# Changing an antibody Fv against a STAS domain-containing protein

The target was a STAS domain-containing protein from Polaromonas sp.

Target sequence: MTEAMTNAAPEALIFPDTVTHNEASGCLDLLRSGAQSWQGNDVRIDASALNKFDSSALAVLLQIKREVQSLGKNLTILGLPKQLQELANLYGIQSVLEN

Starting Fv, numbered sequentially along each chain: VH: QVQLVQSGAEVKKPGSSVKVSCKASGGTLSDLDFSWVRQAPGQGLEWMGWIFPLLGLTNYAQKFQGRVIITADESSNTAYMELNSLKSEDTAVYYCAKLSHGTINDGDSLPSGGLDIWGQGTMVTVSS VL: DIVLTQTPLSLPVSLGDQASISCRSSQSLLSGNGYNYLHWYLQKPGQSPKLLIYKTSERESGVPDRFSGSGSGTDFTLKISRVEAEDLGVYFCSQVHLGARHTFGAGTKLELK

Folding the sequences together gives this model.
């Protein structure tokens, strides 16, 4: 079985490295397009590059989660920065963003 | 730099409603969350709820559920707290306050989570 | 909701005394990320509350180093090493551990003997 010998990373939509109020609309547009063209039911977003943000990043993630659900798909968010998880916890929405 | 200025004192009858305003300056309302905290005369602080306008989220303390409505108006950069069905025990100073956070960069300390900017308070007196 | 119990409720002091205020939580405030979101506020007579200490031990900007906070889980302490006249007022602990649902202790009045 050669499948166990290939370590191909799962394909994911990329959450940008900077998402503040200025970037939020563009970020959402990119993720929306990616989710609409996504093959399969389990949309994956990799947020591990995110290192500069404000609460707009949470707004984008909440909105894309709603849009993915409206497509009949599930969303998995990978690599959320610790500080963003903490910000989500302060607003009582950490569980909404968990896998 | 952010300042919170509240509306003036009010005298209300039992059974009526009050709506207190909190105008922000030195910041954009959508970038802030606002908590409302009250203090009856000679008493401690009591959290009522908060609003985060950007996320469209509100959260109310159990005690005030069904009686309190917290809203925000971005065009006027103002948050509001409305308390319905007033009783004499609702006589208090009502504060708005801002949760401490902002733009977070890699390597920054975690958000404080405290209420770092407070309005001057609005006295609401409920008497017959 | 999480109940915070402050002791004492009244703390008479002389200027220059050391002061210590306890805040006990009905549940652990230790978050999964390793922080205790326990804060201290000072309300001076006729003023709004002001944030003094956040996340247990971090001093807010402009707060003198005679103030220190400590504790973890359910037991927290605020200490003032040498009380000055501007320190008089009511001290409140508060928490935001569970989903942005804030609660406050009943307050401790620091007052002159």

All structures here were computed, so every effect on binding is a prediction rather than a measurement.

## Heavy-chain L99Y, G102E and I104V

Modeling suggested that heavy-chain L99Y, G102E and I104V loosened binding relative to the starting design. In CDR-H3, L99 had packed against target Y91, G102 had grazed target F53 and D54, and I104 had contacted target F53 and Q83, with a backbone hydrogen bond to F53. The mutant had no reliable pose, leaving the cause unclear.

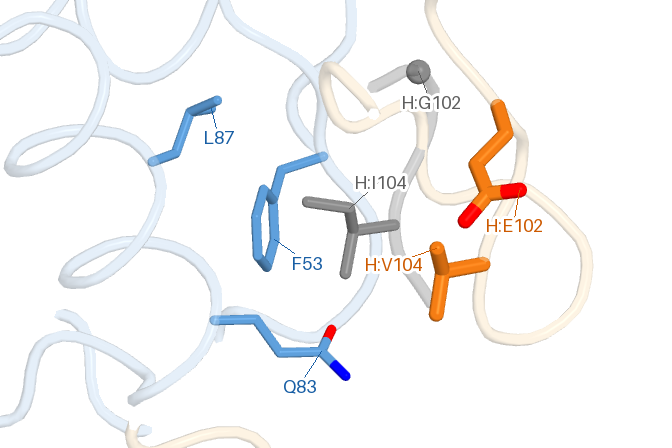
Heavy-chain I104V and G102E near target F53, Q83 and L87, with old side chains gray, new ones orange and target residues blue. Here and below, any dashes link polar atoms that lie close in one sampled model; the description keeps to bonds found in a majority of the models.

## Heavy-chain L99I and light-chain G99N

Evaluating heavy-chain L99I with light-chain G99N left predicted binding essentially unchanged. Isoleucine, which branches closer to the backbone, lost leucine's contact with target Y91, while the CDR-L3 asparagine only brushed target G92. The L99 contact therefore seemed dispensable, and the starting design remained the running best.

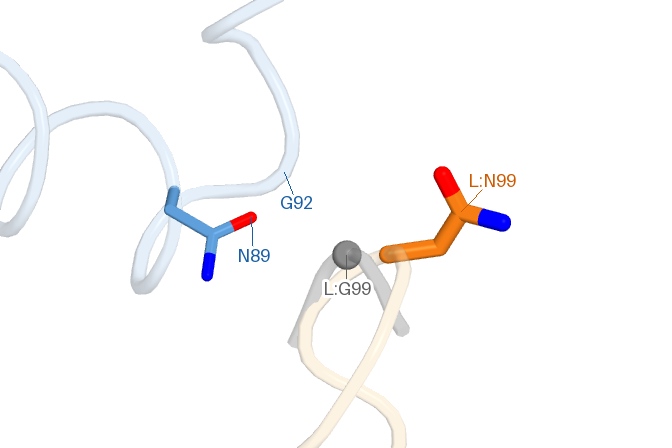
Light-chain G99N beside target N89 and G92.

## Heavy-chain F52L and P111L

Heavy-chain F52L with P111L sent predicted affinity sharply down. F52, in CDR-H2, had rested against target S55 and Y91, and P111, in CDR-H3, against target L87. Losing an aromatic face or proline's backbone constraint could have mattered, but no dependable pose emerged to distinguish them.

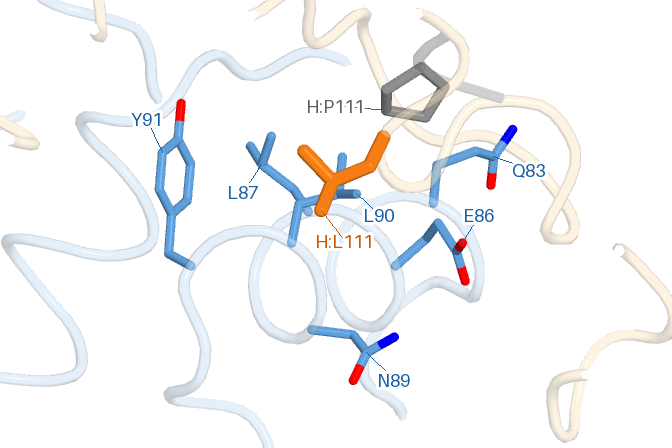
Heavy-chain P111L, overlaid on the earlier pose, near target E86, L87 and L90.

## Heavy-chain N105D and L110F

For the heavy-chain N105D and L110F mutant, predicted affinity held steady. Aspartate still lay against target K52, without forming a salt bridge. The larger phenylalanine kept target Q83 and E86 and also reached L87. However, heavy-chain D106 and D108 lost hydrogen bonds to target N51 and Q83, perhaps offsetting the added packing.

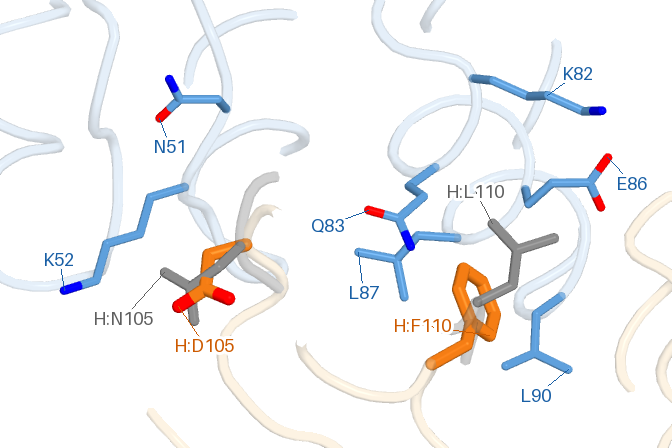
Heavy-chain L110F and N105D with target K52, Q83, E86 and L87.

## Heavy-chain F52H and L55Y, light-chain G99E

With heavy-chain F52H and L55Y plus light-chain G99E, the prediction was no real difference. Histidine hydrogen-bonded to target S55 but left Y91. L55 had occupied a hydrophobic patch of target L58, A59, L62 and Y91; tyrosine instead met target L28, A59, V60 and Q63. The glutamate found no lasting partner, and the rearranged interface was not adopted.

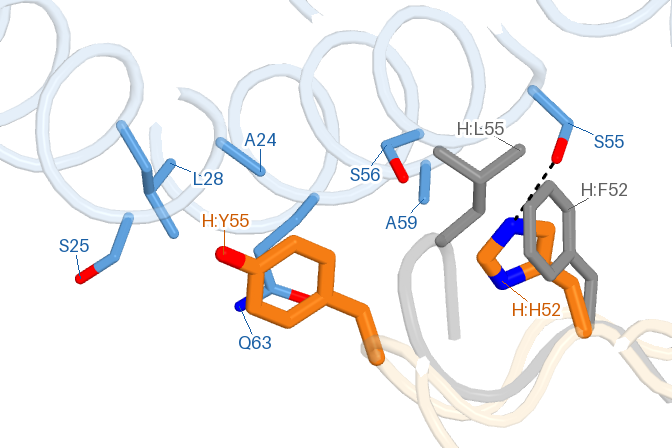
Heavy-chain L55Y and F52H near target L28, S55, A59 and Q63, with the old binder overlaid on the new pose.

## Heavy-chain L55M, N105A and D106L

The modeled complex suggested that heavy-chain L55M, N105A and D106L left binding much as it was. Flexible methionine stayed on the hydrophobic patch, trading target Y91 for I93. Alanine gave up most contact with target K52. L106 preserved the hydrogen bond to target N51, which joined two backbones and so needed no aspartate side chain.

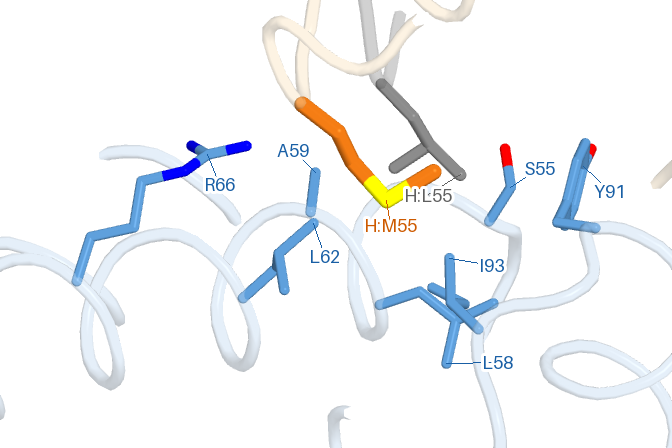
Heavy-chain L55M among target L58, A59, L62 and I93.

## Heavy-chain T103E and D108S

Assessment of heavy-chain T103E with D108S pointed to similar predicted binding. E103 lost threonine's contact with target K52, despite their opposite charges. Position 108 exchanged a hydrogen bond to target Q83 for bonds to the backbone of N51 and F53, while heavy-chain I104 and D106 lost theirs. CDR-H3 had apparently swapped one network for an equivalent one.

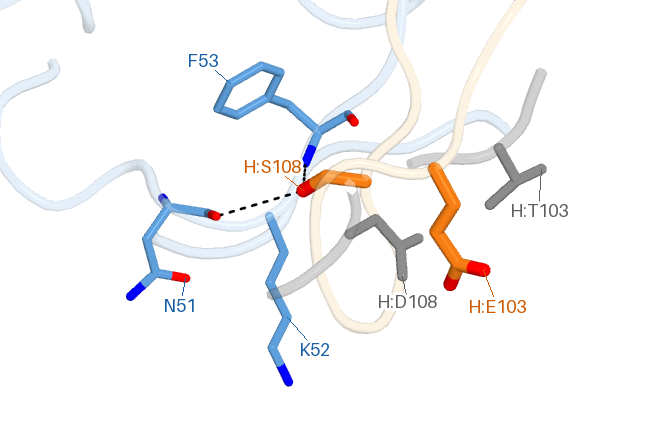
Heavy-chain D108S and T103E near target N51, K52 and F53, with the old binder overlaid on the new pose.

## Heavy-chain F52E, light-chain N33L and H97S

Heavy-chain F52E with light-chain N33L and H97S moved predicted affinity up. E52 kept contact with target Y91 but not S55. In CDR-L1, L33 packed against target E86, where asparagine had hydrogen-bonded, and S97, like the histidine before it, hardly met the target.

Light-chain G99 also gained a backbone hydrogen bond to target L90, which may have helped. No single change could be credited, and all three entered the new running best.

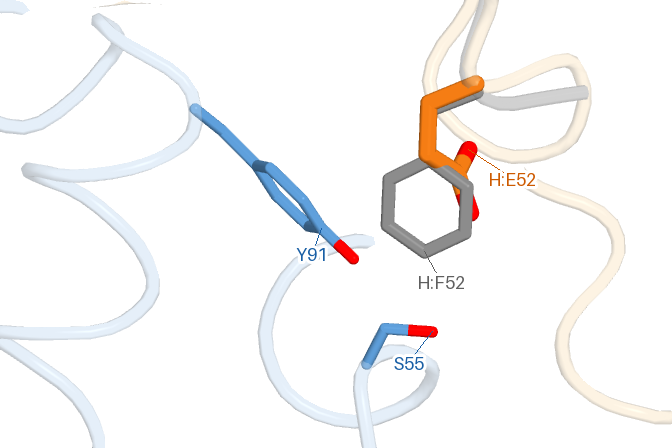
Heavy-chain F52E beside target S55 and Y91.

## Light-chain G32S

For the light-chain G32S mutant, computed affinity stayed about level. Neither glycine nor serine made persistent target contact at this CDR-L1 position. Light-chain V96 picked up packing against target L90 without evident benefit, and the change was not kept.

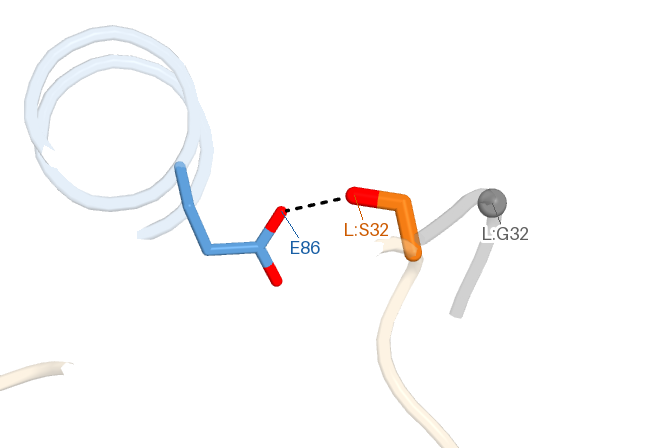
Light-chain G32S near target E86.

## Heavy-chain D106N

Heavy-chain D106N was predicted to make little difference. Asparagine retained both the packing and the backbone hydrogen bond with target N51. As with the earlier leucine, the negative charge appeared unnecessary, but removing it offered no advantage.

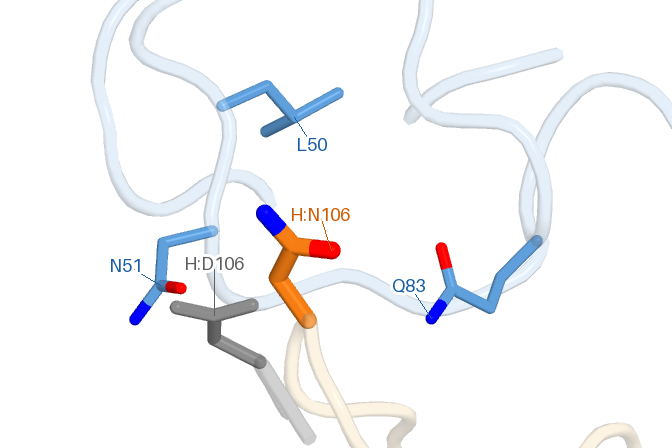
Heavy-chain D106N beside target L50, N51 and Q83.

## Heavy-chain D31M and L55F, light-chain G99R

The model suggested that heavy-chain D31M and L55F with light-chain G99R greatly weakened binding. In CDR-H1, methionine replaced a hydrogen bond to target S55 with packing on H21. F55 left target L58 and Y91, touching A59 and Q63. R99 lay against target G92 but lacked glycine's backbone bond to L90. Several anchors had gone at once, plausibly explaining the drop.

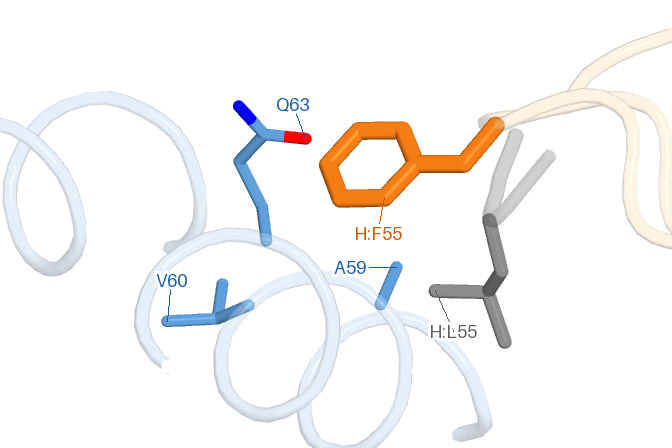
Heavy-chain L55F near target A59, V60 and Q63, with the old binder overlaid on the new pose.

## Heavy-chain E52F and light-chain Y37L

Heavy-chain E52F with light-chain Y37L was predicted to give much stronger binding. The restored phenylalanine again covered target S55 and Y91, an uncharged, partly aromatic surface that probably suited it better than glutamate. In CDR-L1, leucine surrendered tyrosine's hydrogen bond to target E86 and only grazed L90, while light-chain V96 gained packing on L90. The two contributions could not be separated, and both changes were carried forward.

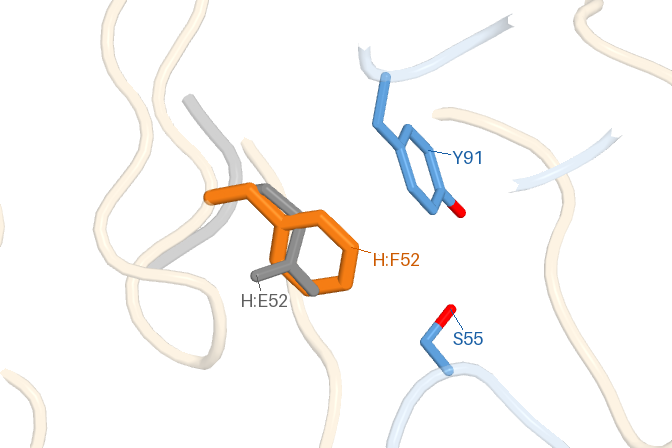
Heavy-chain E52F against target S55 and Y91.

## Heavy-chain W50Y and L55F, light-chain L37F

Heavy-chain W50Y and L55F with light-chain L37F brought predicted affinity far down. Y50, in CDR-H2, still met target Y91, though with a smaller ring. F55 kept target L58, A59 and L62 but lost Y91, and F37 made no stable contact. Both L55F mutants had now fared badly, yet the one carrying tyrosine had been neutral, so ring size alone was no explanation.

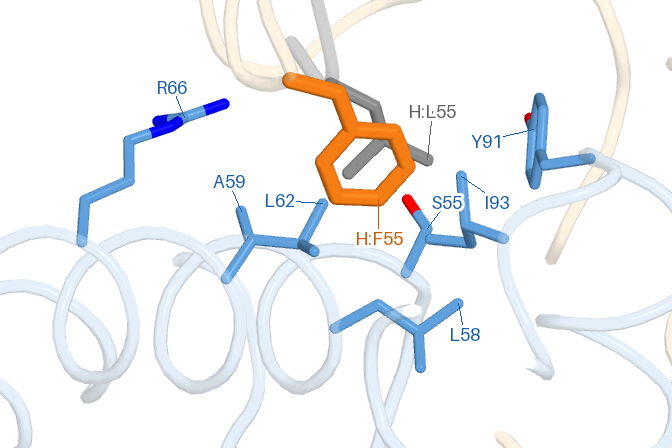
Heavy-chain L55F among target S55, L58, A59, L62 and Y91.

## Heavy-chain F52L and P111D, light-chain L98H

For the mutant with heavy-chain F52L and P111D and light-chain L98H, predicted affinity declined steeply. L52 retained target Y91 but lost S55. D111 abandoned target L87, a nonpolar partner ill suited to a charge, and H98 lost leucine's contacts with target N89 and G92. As before, F52L came with the loss of P111, so neither could be blamed alone.

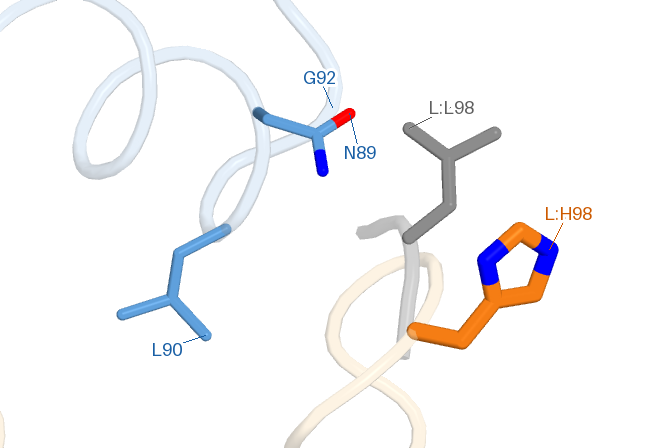
Light-chain L98H near target N89, L90 and G92.

## Heavy-chain L32Y

The prediction for heavy-chain L32Y was weaker binding. Neither residue held any steady contact with the target, so the effect was probably indirect. Heavy-chain S30 lost target H21, and heavy-chain L55 lost target Y91, which heavy-chain D33 now engaged. The bulkier side chain may have displaced CDR-H1 and its neighbors.

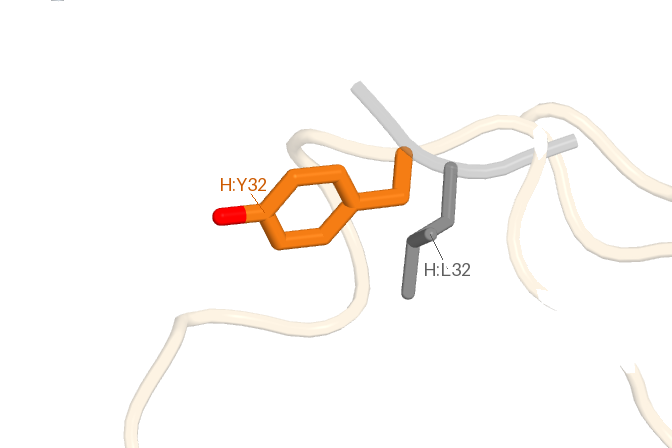
Heavy-chain L32Y, with no target residue close enough to be drawn.

## Heavy-chain H101D, light-chain L37R and G99M

The modeled complex suggested that heavy-chain H101D with light-chain L37R and G99M loosened binding. D101 lost histidine's slight contact with target S55 and Y91, and heavy-chain P111 came away from target L87. R37 formed a salt bridge with target E86, and M99 preserved the backbone bond to target L90. A new charge pair was thus no guarantee of a predicted gain.

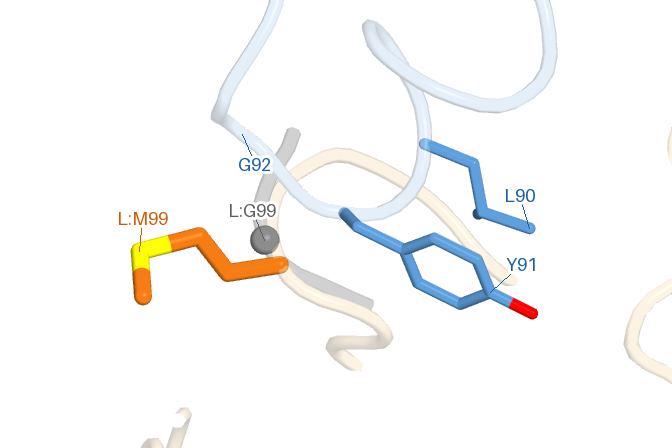
Light-chain G99M beside target L90, Y91 and G92.

## Light-chain L98S

Light-chain L98S was computed to give tighter binding. Leucine in CDR-L3 had simply packed against target N89 and G92. Serine stayed against N89 and hydrogen-bonded to both its side chain and its backbone. A small hydroxyl-bearing residue seemed to suit this polar site near the end of a target helix, and the mutant became the running best.

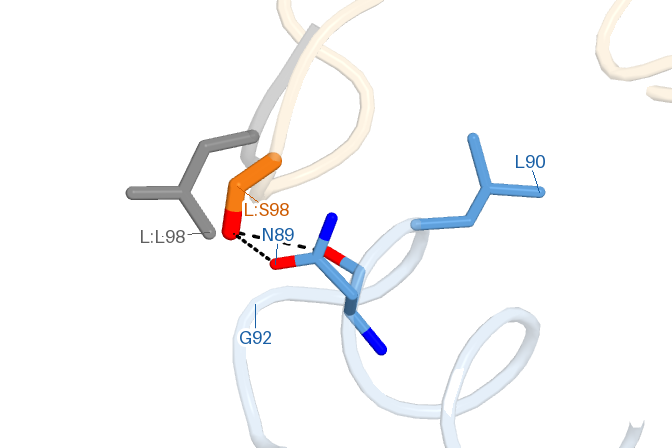
Light-chain L98S with target N89, L90 and G92.

## Heavy-chain W50D and G107S, light-chain G99T

Heavy-chain W50D and G107S with light-chain G99T lowered predicted affinity markedly. Aspartate lost tryptophan's packing against target Y91, and T99 lost the backbone bond to target L90. S107, like glycine, merely brushed target Q83. Heavy-chain L57 also left target Y91, suggesting that the hold on the L90 and Y91 region had given way.

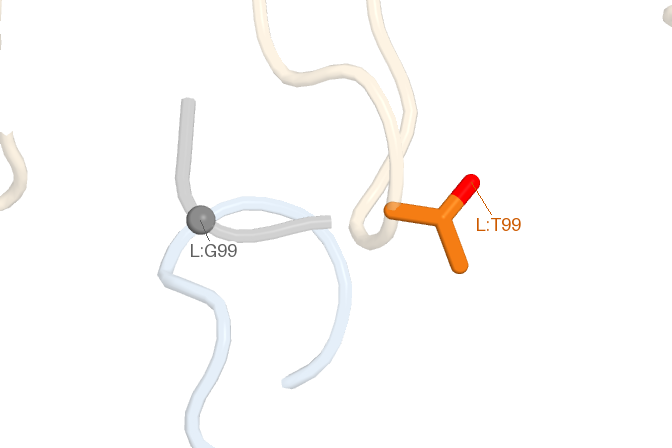
Light-chain G99T, with the old binder overlaid on the new pose and no target residue close enough to be drawn.

## The overall best design

The best design carried light-chain N33L, Y37L, H97S and L98S, with the heavy chain back at its starting sequence. Its interface was modeled with confidence, and it was predicted to bind far better than the starting Fv.

Final sequence: VH: QVQLVQSGAEVKKPGSSVKVSCKASGGTLSDLDFSWVRQAPGQGLEWMGWIFPLLGLTNYAQKFQGRVIITADESSNTAYMELNSLKSEDTAVYYCAKLSHGTINDGDSLPSGGLDIWGQGTMVTVSS VL: DIVLTQTPLSLPVSLGDQASISCRSSQSLLSGLGYNLLHWYLQKPGQSPKLLIYKTSERESGVPDRFSGSGSGTDFTLKISRVEAEDLGVYFCSQVSSGARHTFGAGTKLELK

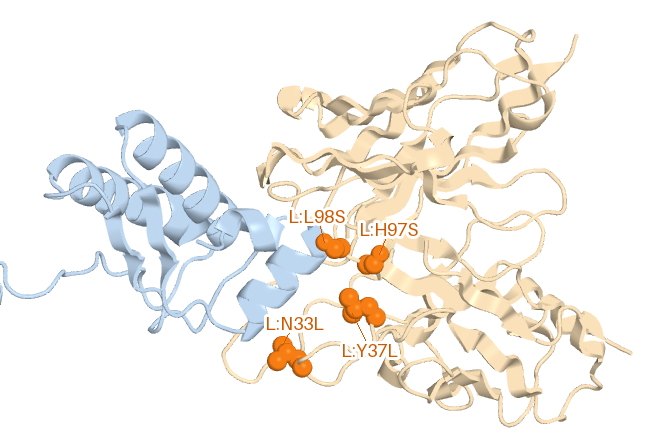
The whole final complex, with the target pale blue, the binder pale orange and side chains that differ from the start as orange spheres.

## What the predictions favored against this target

The predictions favored large nonpolar side chains around target Y91: heavy-chain W50, F52 and L57, with L55 reaching across to target L58, A59 and L62. Heavy-chain H101 added a hydrogen bond to Y91, and P111 covered target L87.

At target N89 they favored a small hydrogen-bonding residue, light-chain S98, the only gain traced to a single change. Light-chain G99 and A100 bonded through their backbones to target L90, with V96 packed alongside. Leucines at light-chain 33 and 37 accompanied gains, while light-chain Y35 supplied a hydrogen bond to target E86.

Along the target loop from N51 to F53, heavy-chain I104 and D106 made backbone hydrogen bonds, and side-chain identity at heavy-chain 105 and 106 seemed to matter little.

The predictions disfavored tyrosine at heavy-chain 32. With less certainty, because the changes came in groups, they also argued against replacing heavy-chain W50 or P111, leucine at heavy-chain 52, phenylalanine at heavy-chain 55, and phenylalanine or arginine at light-chain 37.